Side-chain changes in a nanobody directed at an ArsR-type domain protein

The target is an HTH arsR-type domain-containing protein from Methanocorpusculaceae.

Target sequence: MTEQIFKALGDATRLRIVALLMQRELCVCEVMDCLDLSQPNASRHLTILKNAGVLSGRKQAQWAYYKISETFPEELYQYLSKTAPEIPGYAAAIERLHNSTAAEKCGCTHEEKKS

Starting nanobody, numbered sequentially along the chain: EVQLVESGGGLVQAGGSLRLSCAASGFSSSNNYMTWYRQAPGKEREWVAAINDRGVPFYADSVKGRFTISRDNSKNTVYLQMNSLKPEDTAVYYCNVIIDREGSPEREYWGQGTQVTVSS

Folding the sequences together gives this model.
Amino acid sequence: MTEQIFKALGDATRLRIVALLMQRELCVCEVMDCLDLSQPNASRHLTILKNAGVLSGRKQAQWAYYKISETFPEELYQYLSKTAPEIPGYAAAIERLHNSTAAEKCGCTHEEKKS
Amino acid sequence: EVQLVESGGGLVQAGGSLRLSCAASGFSSSNNYMTWYRQAPGKEREWVAAINDRGVPFYADSVKGRFTISRDNSKNTVYLQMNSLKPEDTAVYYCNVIIDREGSPEREYWGQGTQVTVSS
Repeated sequence: MTEQIFKALGDATRLRIVALLMQRELCVCEVMDCLDLSQPNASRHLTILKNAGVLSGRKQAQWAYYKISETFPEELYQYLSKTAPEIPGYAAAIERLHNSTAAEKCGCTHEEKKS
Repeated sequence: EVQLVESGGGLVQAGGSLRLSCAASGFSSSNNYMTWYRQAPGKEREWVAAINDRGVPFYADSVKGRFTISRDNSKNTVYLQMNSLKPEDTAVYYCNVIIDREGSPEREYWGQGTQVTVSS
């Protein structure tokens, strides 16, 4: 269990994915756009992280969504949250997530409601 | 019905401080992601700060070290403490929430905005 988590986190791309998903739940296409990954590559990494218990996944319509698992060890979460800014490409990925139209391009947009 | 109401904006001189509040209703305080954005006249809306469902904050580089985002789940409210304000911080500040609803698509909601004006 613990070994599987560390094996899953022992990859630069998967660390970037985890750091990105600490912000919020994302669909596969949003992960692809923020990190400039192909769909097969993103899906493979997300599956590895899910199978290790780092992420949980769900499907809605034709899209898969991922978030940090509620069972992921809190101490590891806190460590990664403090070290994430040191990951190469972190700032750029977060900026793309919040300032890009990735969700609109992908069609996995959140439904916007007027308040 | 989900509603977000921003408050705390106003006019302040450079170097001053303001605290924005975003009072939320119509959803559980868990399983949601709250974000502050701002939009200056003639500019695109830009990200300022976010706080996840575990209370971990994130900041845009332009505000890091000066702004602090926090949440009070008992009041279902998110705050943005803005210190060392600069004229370039002048904008309408918007609260945003993305709600993770089991069995339903995630929903994104926006508040009406609150004006922050920083004079030199």

All structures and binding effects described here are computed predictions, not measurements.

With Arg54Asn/Pro105Ser/Arg107Ser, the binder is predicted to bind less tightly than the starting design, which serves as the first reference. In that design, CDR2 Arg54 forms a salt bridge with target Glu74, lies against target Tyr77 and hydrogen-bonds to the target Ser69 backbone. In CDR3, Arg107 pairs with target Glu111, while Pro105 only grazes target Gln60. The candidate has no reliable pose. Lost charge pairing is a plausible cause, but no change is tested alone.

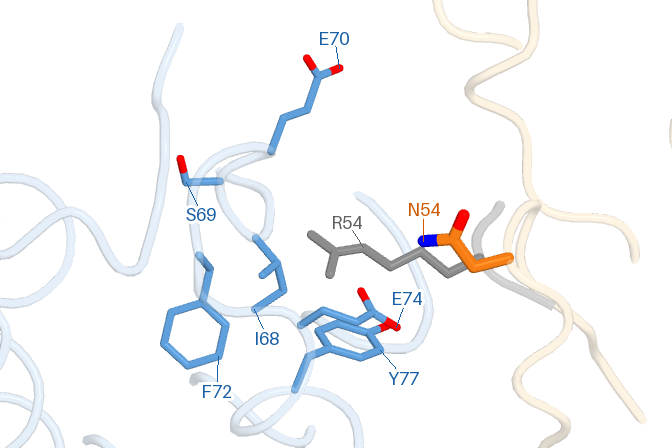
Arg54Asn overlaid on the reference pose near target Ser69, Glu74 and Tyr77, with the old side chain gray, the new one orange and target residues blue. Here and below, any dashes link polar atoms that lie close in one sampled model; the description keeps to bonds found in a majority of the models.

Thr35Gln/Asn52Arg/Glu106Lys renders the binder less sticky in the prediction. In the reference, CDR2 Asn52 hydrogen-bonds to target Tyr77 and the target Met22 backbone, CDR1 Thr35 skims target His98, and CDR3 Glu106 sits near the like-charged target Glu25. Lysine might ease that repulsion, but the candidate cannot be placed with confidence and the three effects cannot be separated.

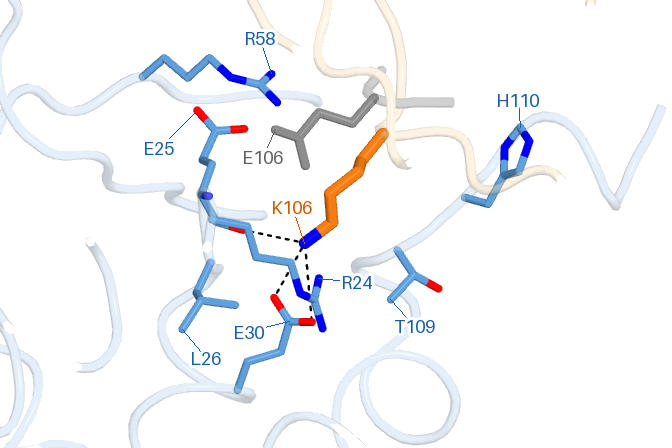
Glu106Lys with target Arg24, Glu25 and His110.

Against the reference, Asn52Ser is predicted to be worse, and its binding mode is uncertain. Serine is polar too, but probably too short to reach both target Met22 and Tyr77 as the asparagine amide does.

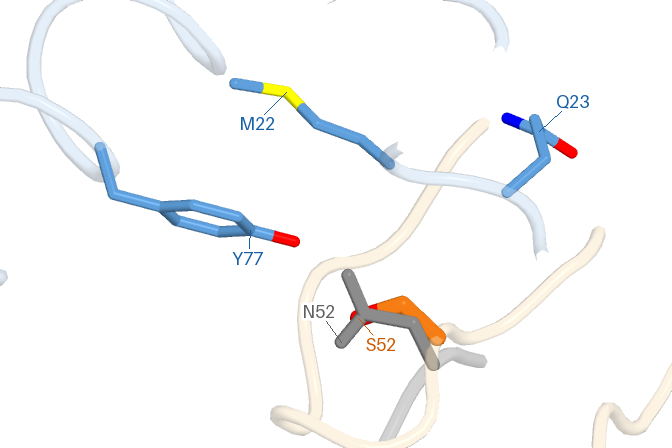
Asn52Ser with target Met22, Gln23 and Tyr77.

Arg54Leu/Val56Leu/Phe58Leu makes predicted binding weaker. In the reference CDR2, Arg54 and Val56 rest on target Tyr77, and Phe58 covers target Met22 and Gln23. Leucine offers neither a charge for target Glu74 nor a flat aromatic face, and either loss could matter. No dependable complex emerges to distinguish them.

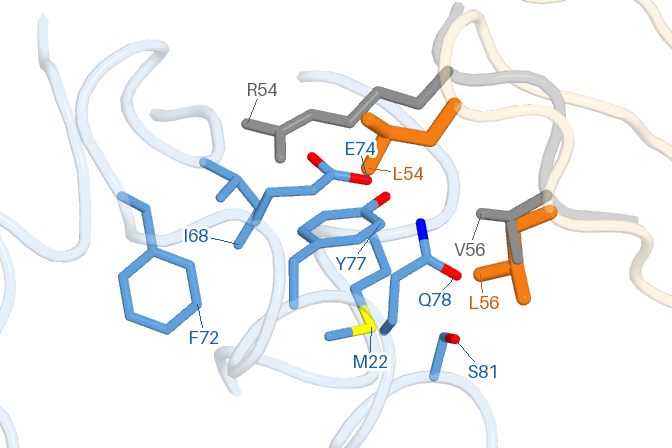
Arg54Leu and Val56Leu overlaid on the reference pose near target Glu74, Tyr77 and Ser81.

Introducing Asn31Gln is expected to leave binding about the same. Neither amide makes a lasting target contact from this CDR1 position. The binder's Arg54 hydrogen bond to target Ser69 and its Arg107 salt bridge to target Glu111 both disappear, suggesting that neither is essential. The reference is unchanged.

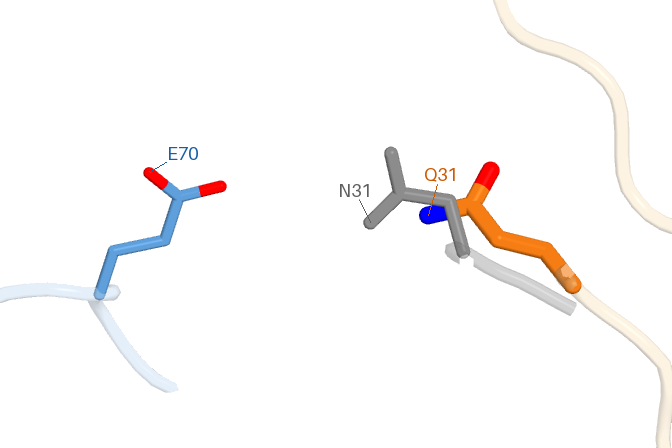
Asn31Gln with target Glu70.

With Arg54Lys, the binder appears in the model to bind about as tightly, and the reference stands. Lysine keeps the salt bridge to target Glu74 and the packing on target Tyr77, but not the hydrogen bond to target Ser69. A long, positively charged side chain seems sufficient here.

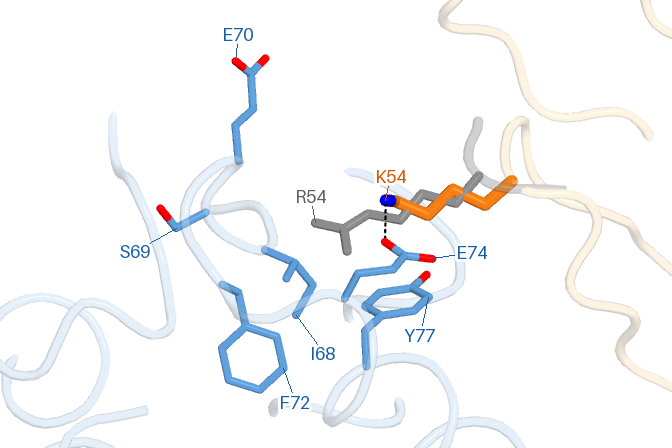
Arg54Lys with target Ser69, Glu74 and Tyr77.

Ile98Ser lowers the binder's predicted affinity. This CDR3 isoleucine leans on target Arg24, and with serine no convincing pose is found. An arginine has a hydrocarbon stem that can pair with a nonpolar neighbour, a role the small polar serine probably cannot fill.

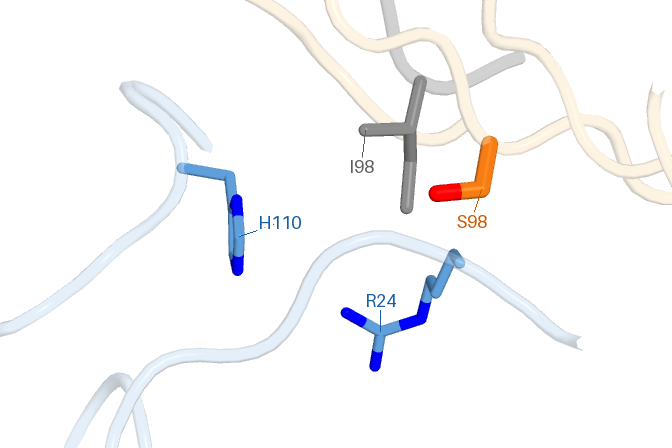
Ile98Ser with target Arg24 and His110.

Compared with the reference, Tyr33Trp is predicted to bind worse. The CDR1 tyrosine lies against target Gln23 and Arg24. The candidate's pose is unresolved, so the cause is uncertain, but the larger indole ring may not fit this space.

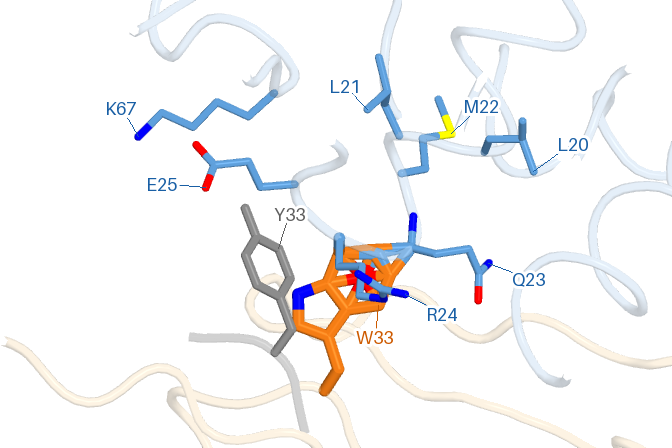
Tyr33Trp with target Gln23, Arg24 and Glu25.

Asn52His weakens computed binding and leaves no trustworthy pose. Histidine can donate and accept hydrogen bonds, but its bulkier ring may not match the geometry set by target Met22 and Tyr77. Together with the serine result, this suggests that polarity alone is not enough.

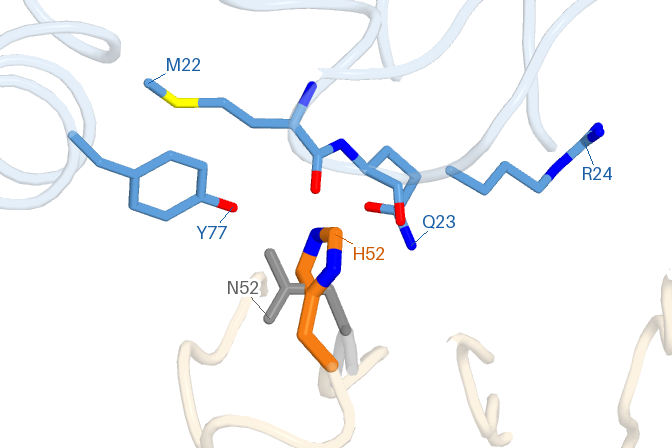
Asn52His overlaid on the reference pose near target Met22, Gln23 and Tyr77.

Introducing Glu106Leu is predicted to raise binding greatly, and this candidate becomes the reference. The glutamate touched target His110 but brought a negative charge close to target Glu25. Leucine instead packs against target Glu25, Tyr65 and Thr109, while its backbone hydrogen-bonds to target Tyr65 and the target His110 backbone. Framework Trp47 also gains a hydrogen bond to target Glu95. Replacing repulsion with nonpolar packing probably lets CDR3 settle against the target.

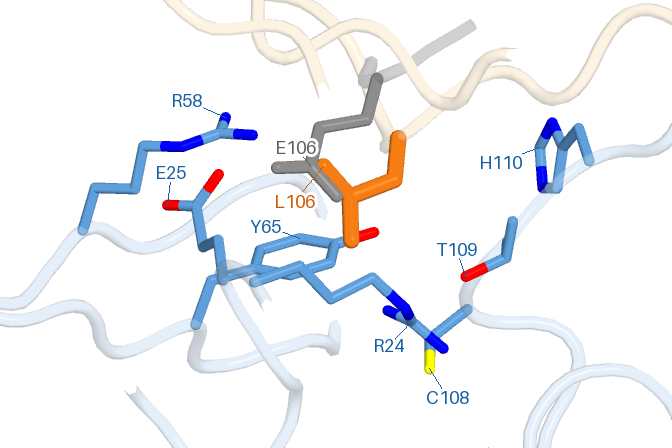
Glu106Leu with target Glu25, Tyr65, Thr109 and His110.

With Tyr109Gly, the binder is expected to bind far less tightly. The CDR3 tyrosine rests on target Glu112 in the new reference, whereas glycine holds no lasting contact. Binder Trp47 also loses its packing on target Asn99, and binder Ile98 its packing on target Thr109. Beyond removing a ring, glycine may loosen the backbone that positions the loop.

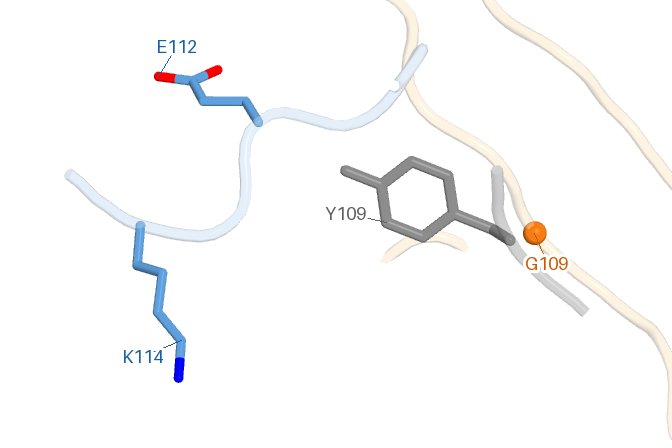
Tyr109Gly with target Glu112 and Lys114.

Ser104Thr leaves the binder about as sticky in the prediction and is not kept. This CDR3 residue hydrogen-bonds to target Arg58 and Gln60 through its backbone, and threonine does the same, which likely explains why the extra methyl group matters little.

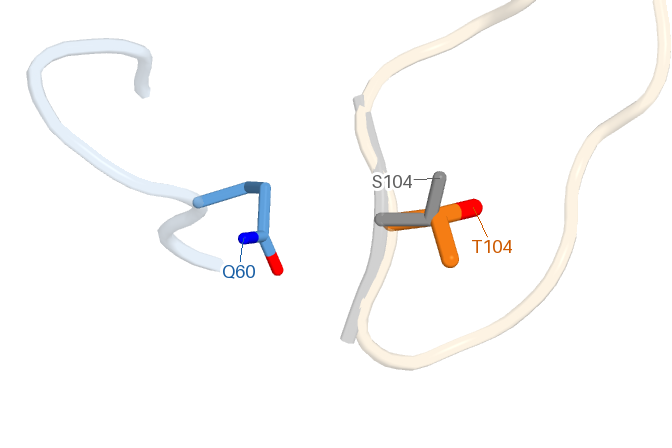
Ser104Thr with target Gln60.

Arg107Tyr is computed to be roughly equivalent to the reference, which is retained. The arginine's salt bridge, now with target Glu112, gives way to tyrosine packing on target His110. Either the two contacts compensate or neither contributes much.

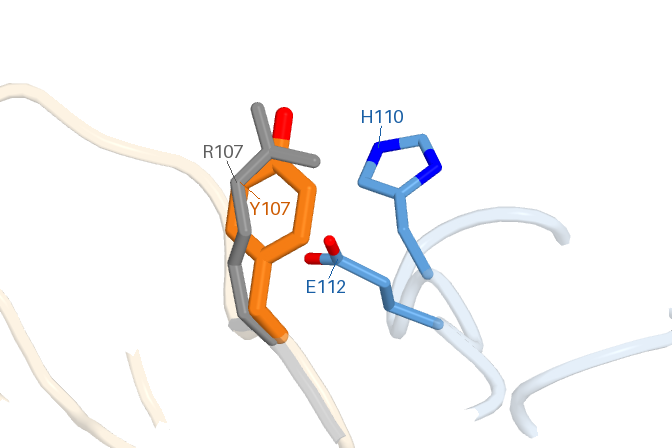
Arg107Tyr with target His110 and Glu112.

Tyr33Leu makes predicted binding stronger and is carried forward. The tyrosine contacts target Arg24 and Glu25 in the reference, while leucine sits against target Gln23 and Arg24. Nearby, binder Asn31 gains a hydrogen bond to target Lys67, although some CDR3 contacts lapse. Given the earlier tryptophan result, a compact nonpolar side chain seems to fit better than a large ring.

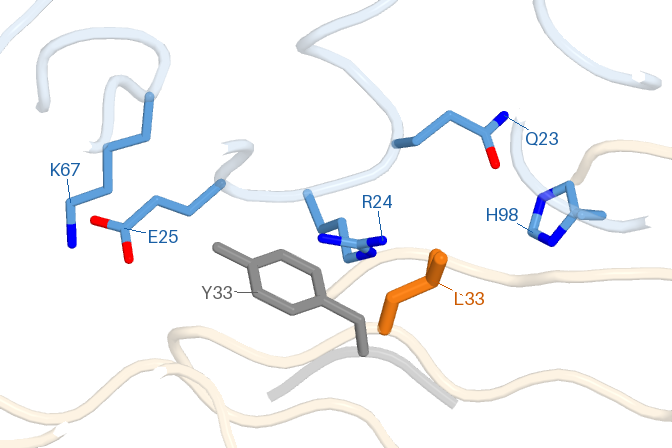
Tyr33Leu with target Gln23, Arg24, Glu25 and Lys67.

Introducing Ile98Val/Asp100Ser/Glu108Lys is expected to raise binding, and all three CDR3 changes enter the reference. Valine preserves the packing on target Arg24. Asp100 paired with target Lys67 but lay close to the acidic target Glu25, and serine trades both interactions for a hydrogen bond to that glutamate. Glu108 lay near target Glu111, another like charge. Lysine packs there and forms a salt bridge with target Glu104, keeping the backbone hydrogen bonds to target His110 and Glu112, though it approaches the positive target Arg24. Relief of acidic repulsion is a reasonable explanation, but no single change can be credited.

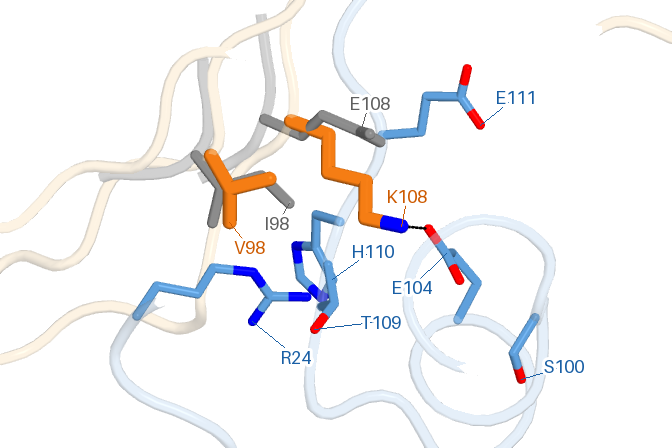
Glu108Lys and Ile98Val with target Arg24, Glu104, Thr109 and Glu111.

With Ser100Gly/Arg101Val/Lys108Tyr, the binder is predicted to bind about as tightly, so the reference stays. Glycine gives up the hydrogen bond to target Glu25, while valine retains the backbone bond that Arg101 made to target Arg58. Tyrosine loses the salt bridge to target Glu104 but hydrogen-bonds to target Arg24 and Glu30, with the backbone pairing intact. Gains and losses may cancel, and a positive charge at binder position 108 does not appear obligatory.

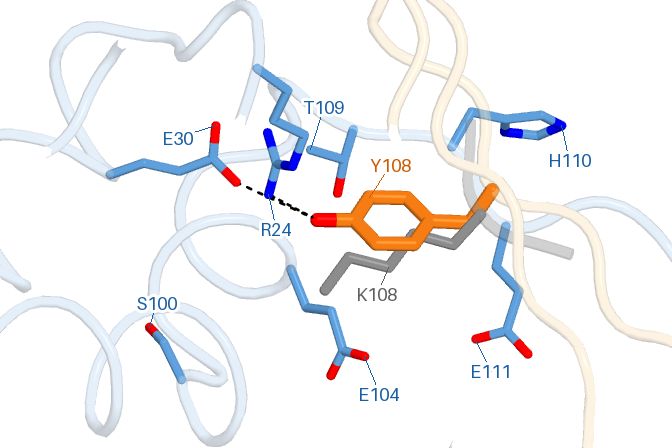
Lys108Tyr with target Arg24, Glu30, Glu104 and Glu111.

Thr35Ser renders the binder no more or less sticky in the model and is set aside. Threonine now packs against target His98, which serine scarcely reaches. Binder Trp47 shifts from hydrogen bonding to packing on target Glu95. The threonine methyl group seems to contribute little.

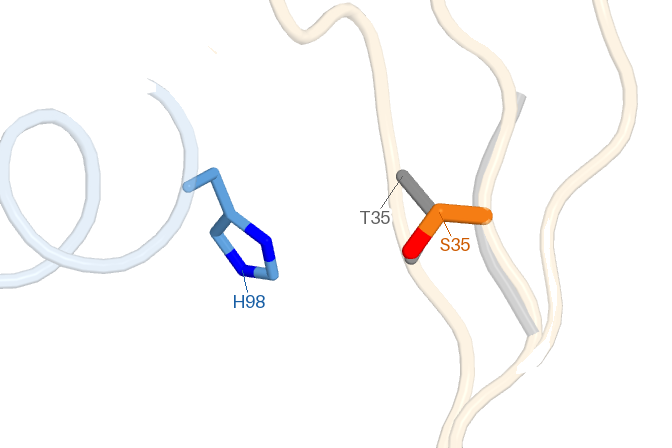
Thr35Ser with target His98.

Relative to the reference, Asn52Pro is predicted to be worse. Proline merely brushes target Met22 and Gln23, and lacks the amide that hydrogen-bonded to target Met22 and Tyr77. Binder Phe58 gains packing on target Tyr90 and Ile94, but binder Thr35 and Tyr37 lose interactions with target His98. The asparagine may thus help to align the wider interface.

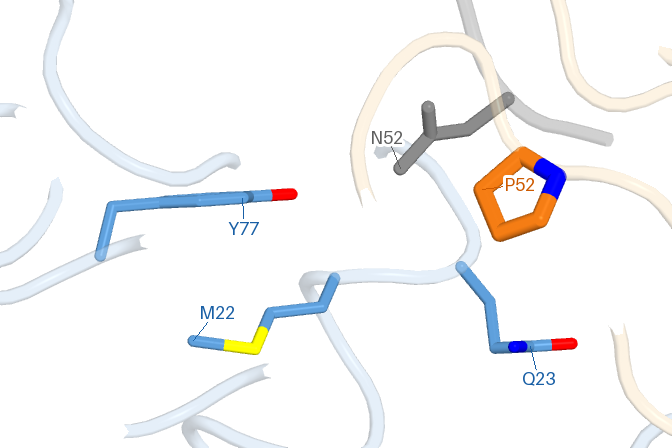
Asn52Pro with target Met22, Gln23 and Tyr77.

Leu33Arg/Val98Ile/Ser104Ala makes modelled binding weaker and is not adopted. Arginine adds hydrogen bonds to target Gln23 and His98 but places a positive charge beside target Arg24. Isoleucine packs on that residue as valine did, and alanine keeps the backbone bond to target Arg58 while losing the one to target Gln60. Binder Asn31 lets go of target Lys67, and binder Thr35 and Tyr37 again lose interactions with target His98. Repulsion or crowding by the arginine is plausible, though not isolated.

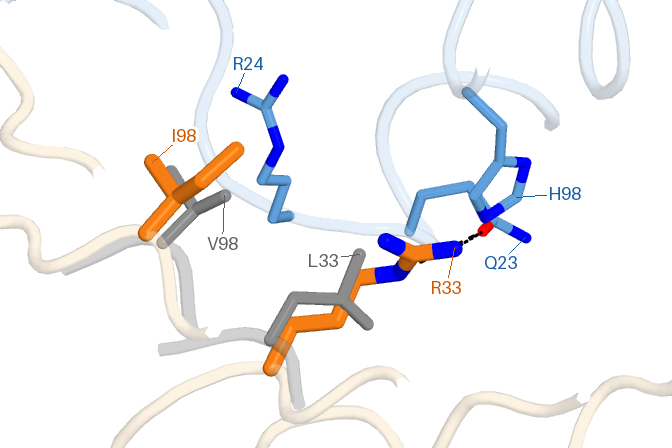
Leu33Arg and Val98Ile with target Gln23, Arg24 and His98.

The best design overall carries Tyr33Leu/Ile98Val/Asp100Ser/Glu106Leu/Glu108Lys. It has a confidently modelled interface and is predicted to bind far better than the starting nanobody.

Final sequence: EVQLVESGGGLVQAGGSLRLSCAASGFSSSNNLMTWYRQAPGKEREWVAAINDRGVPFYADSVKGRFTISRDNSKNTVYLQMNSLKPEDTAVYYCNVVISREGSPLRKYWGQGTQVTVSS

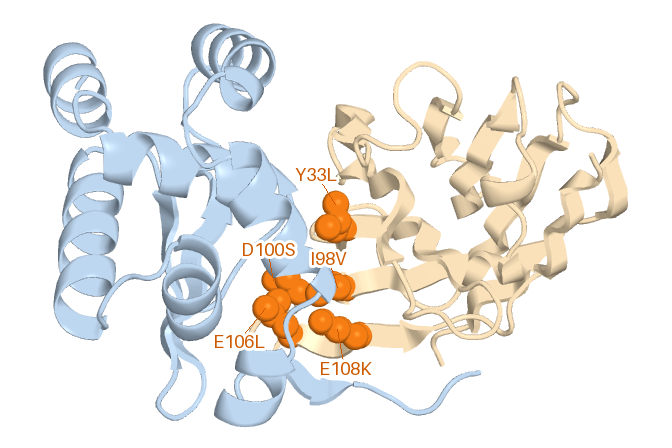
The final complex, with the target pale blue, the binder pale orange and side chains that differ from the start as orange spheres.

The predictions favor a binder that meets the target's Met22 to Glu25 segment with closely fitting, uncharged side chains: leucine at binder position 33, valine or isoleucine at 98, and asparagine at 52, bridging target Met22 and Tyr77. Arginine or lysine at binder position 54 suits target Glu74, while binder Phe58 covers target Met22 and Gln23, and framework Tyr37 and Trp47 hold target His98. In CDR3, the predictions favor leucine at 106, packed among target Glu25, Tyr65 and Thr109, and tyrosine at 109 against target Glu112, with the loop's backbone paired along the target's C-terminal stretch. Binder positions 31, 35, 104 and 107 tolerate the single changes tested.

The predictions disfavor acidic side chains near target Glu25 and possibly near target Glu111. In the binder, they also argue against tryptophan and perhaps arginine at 33, serine at 98, glycine at 109, and every tested replacement of Asn52.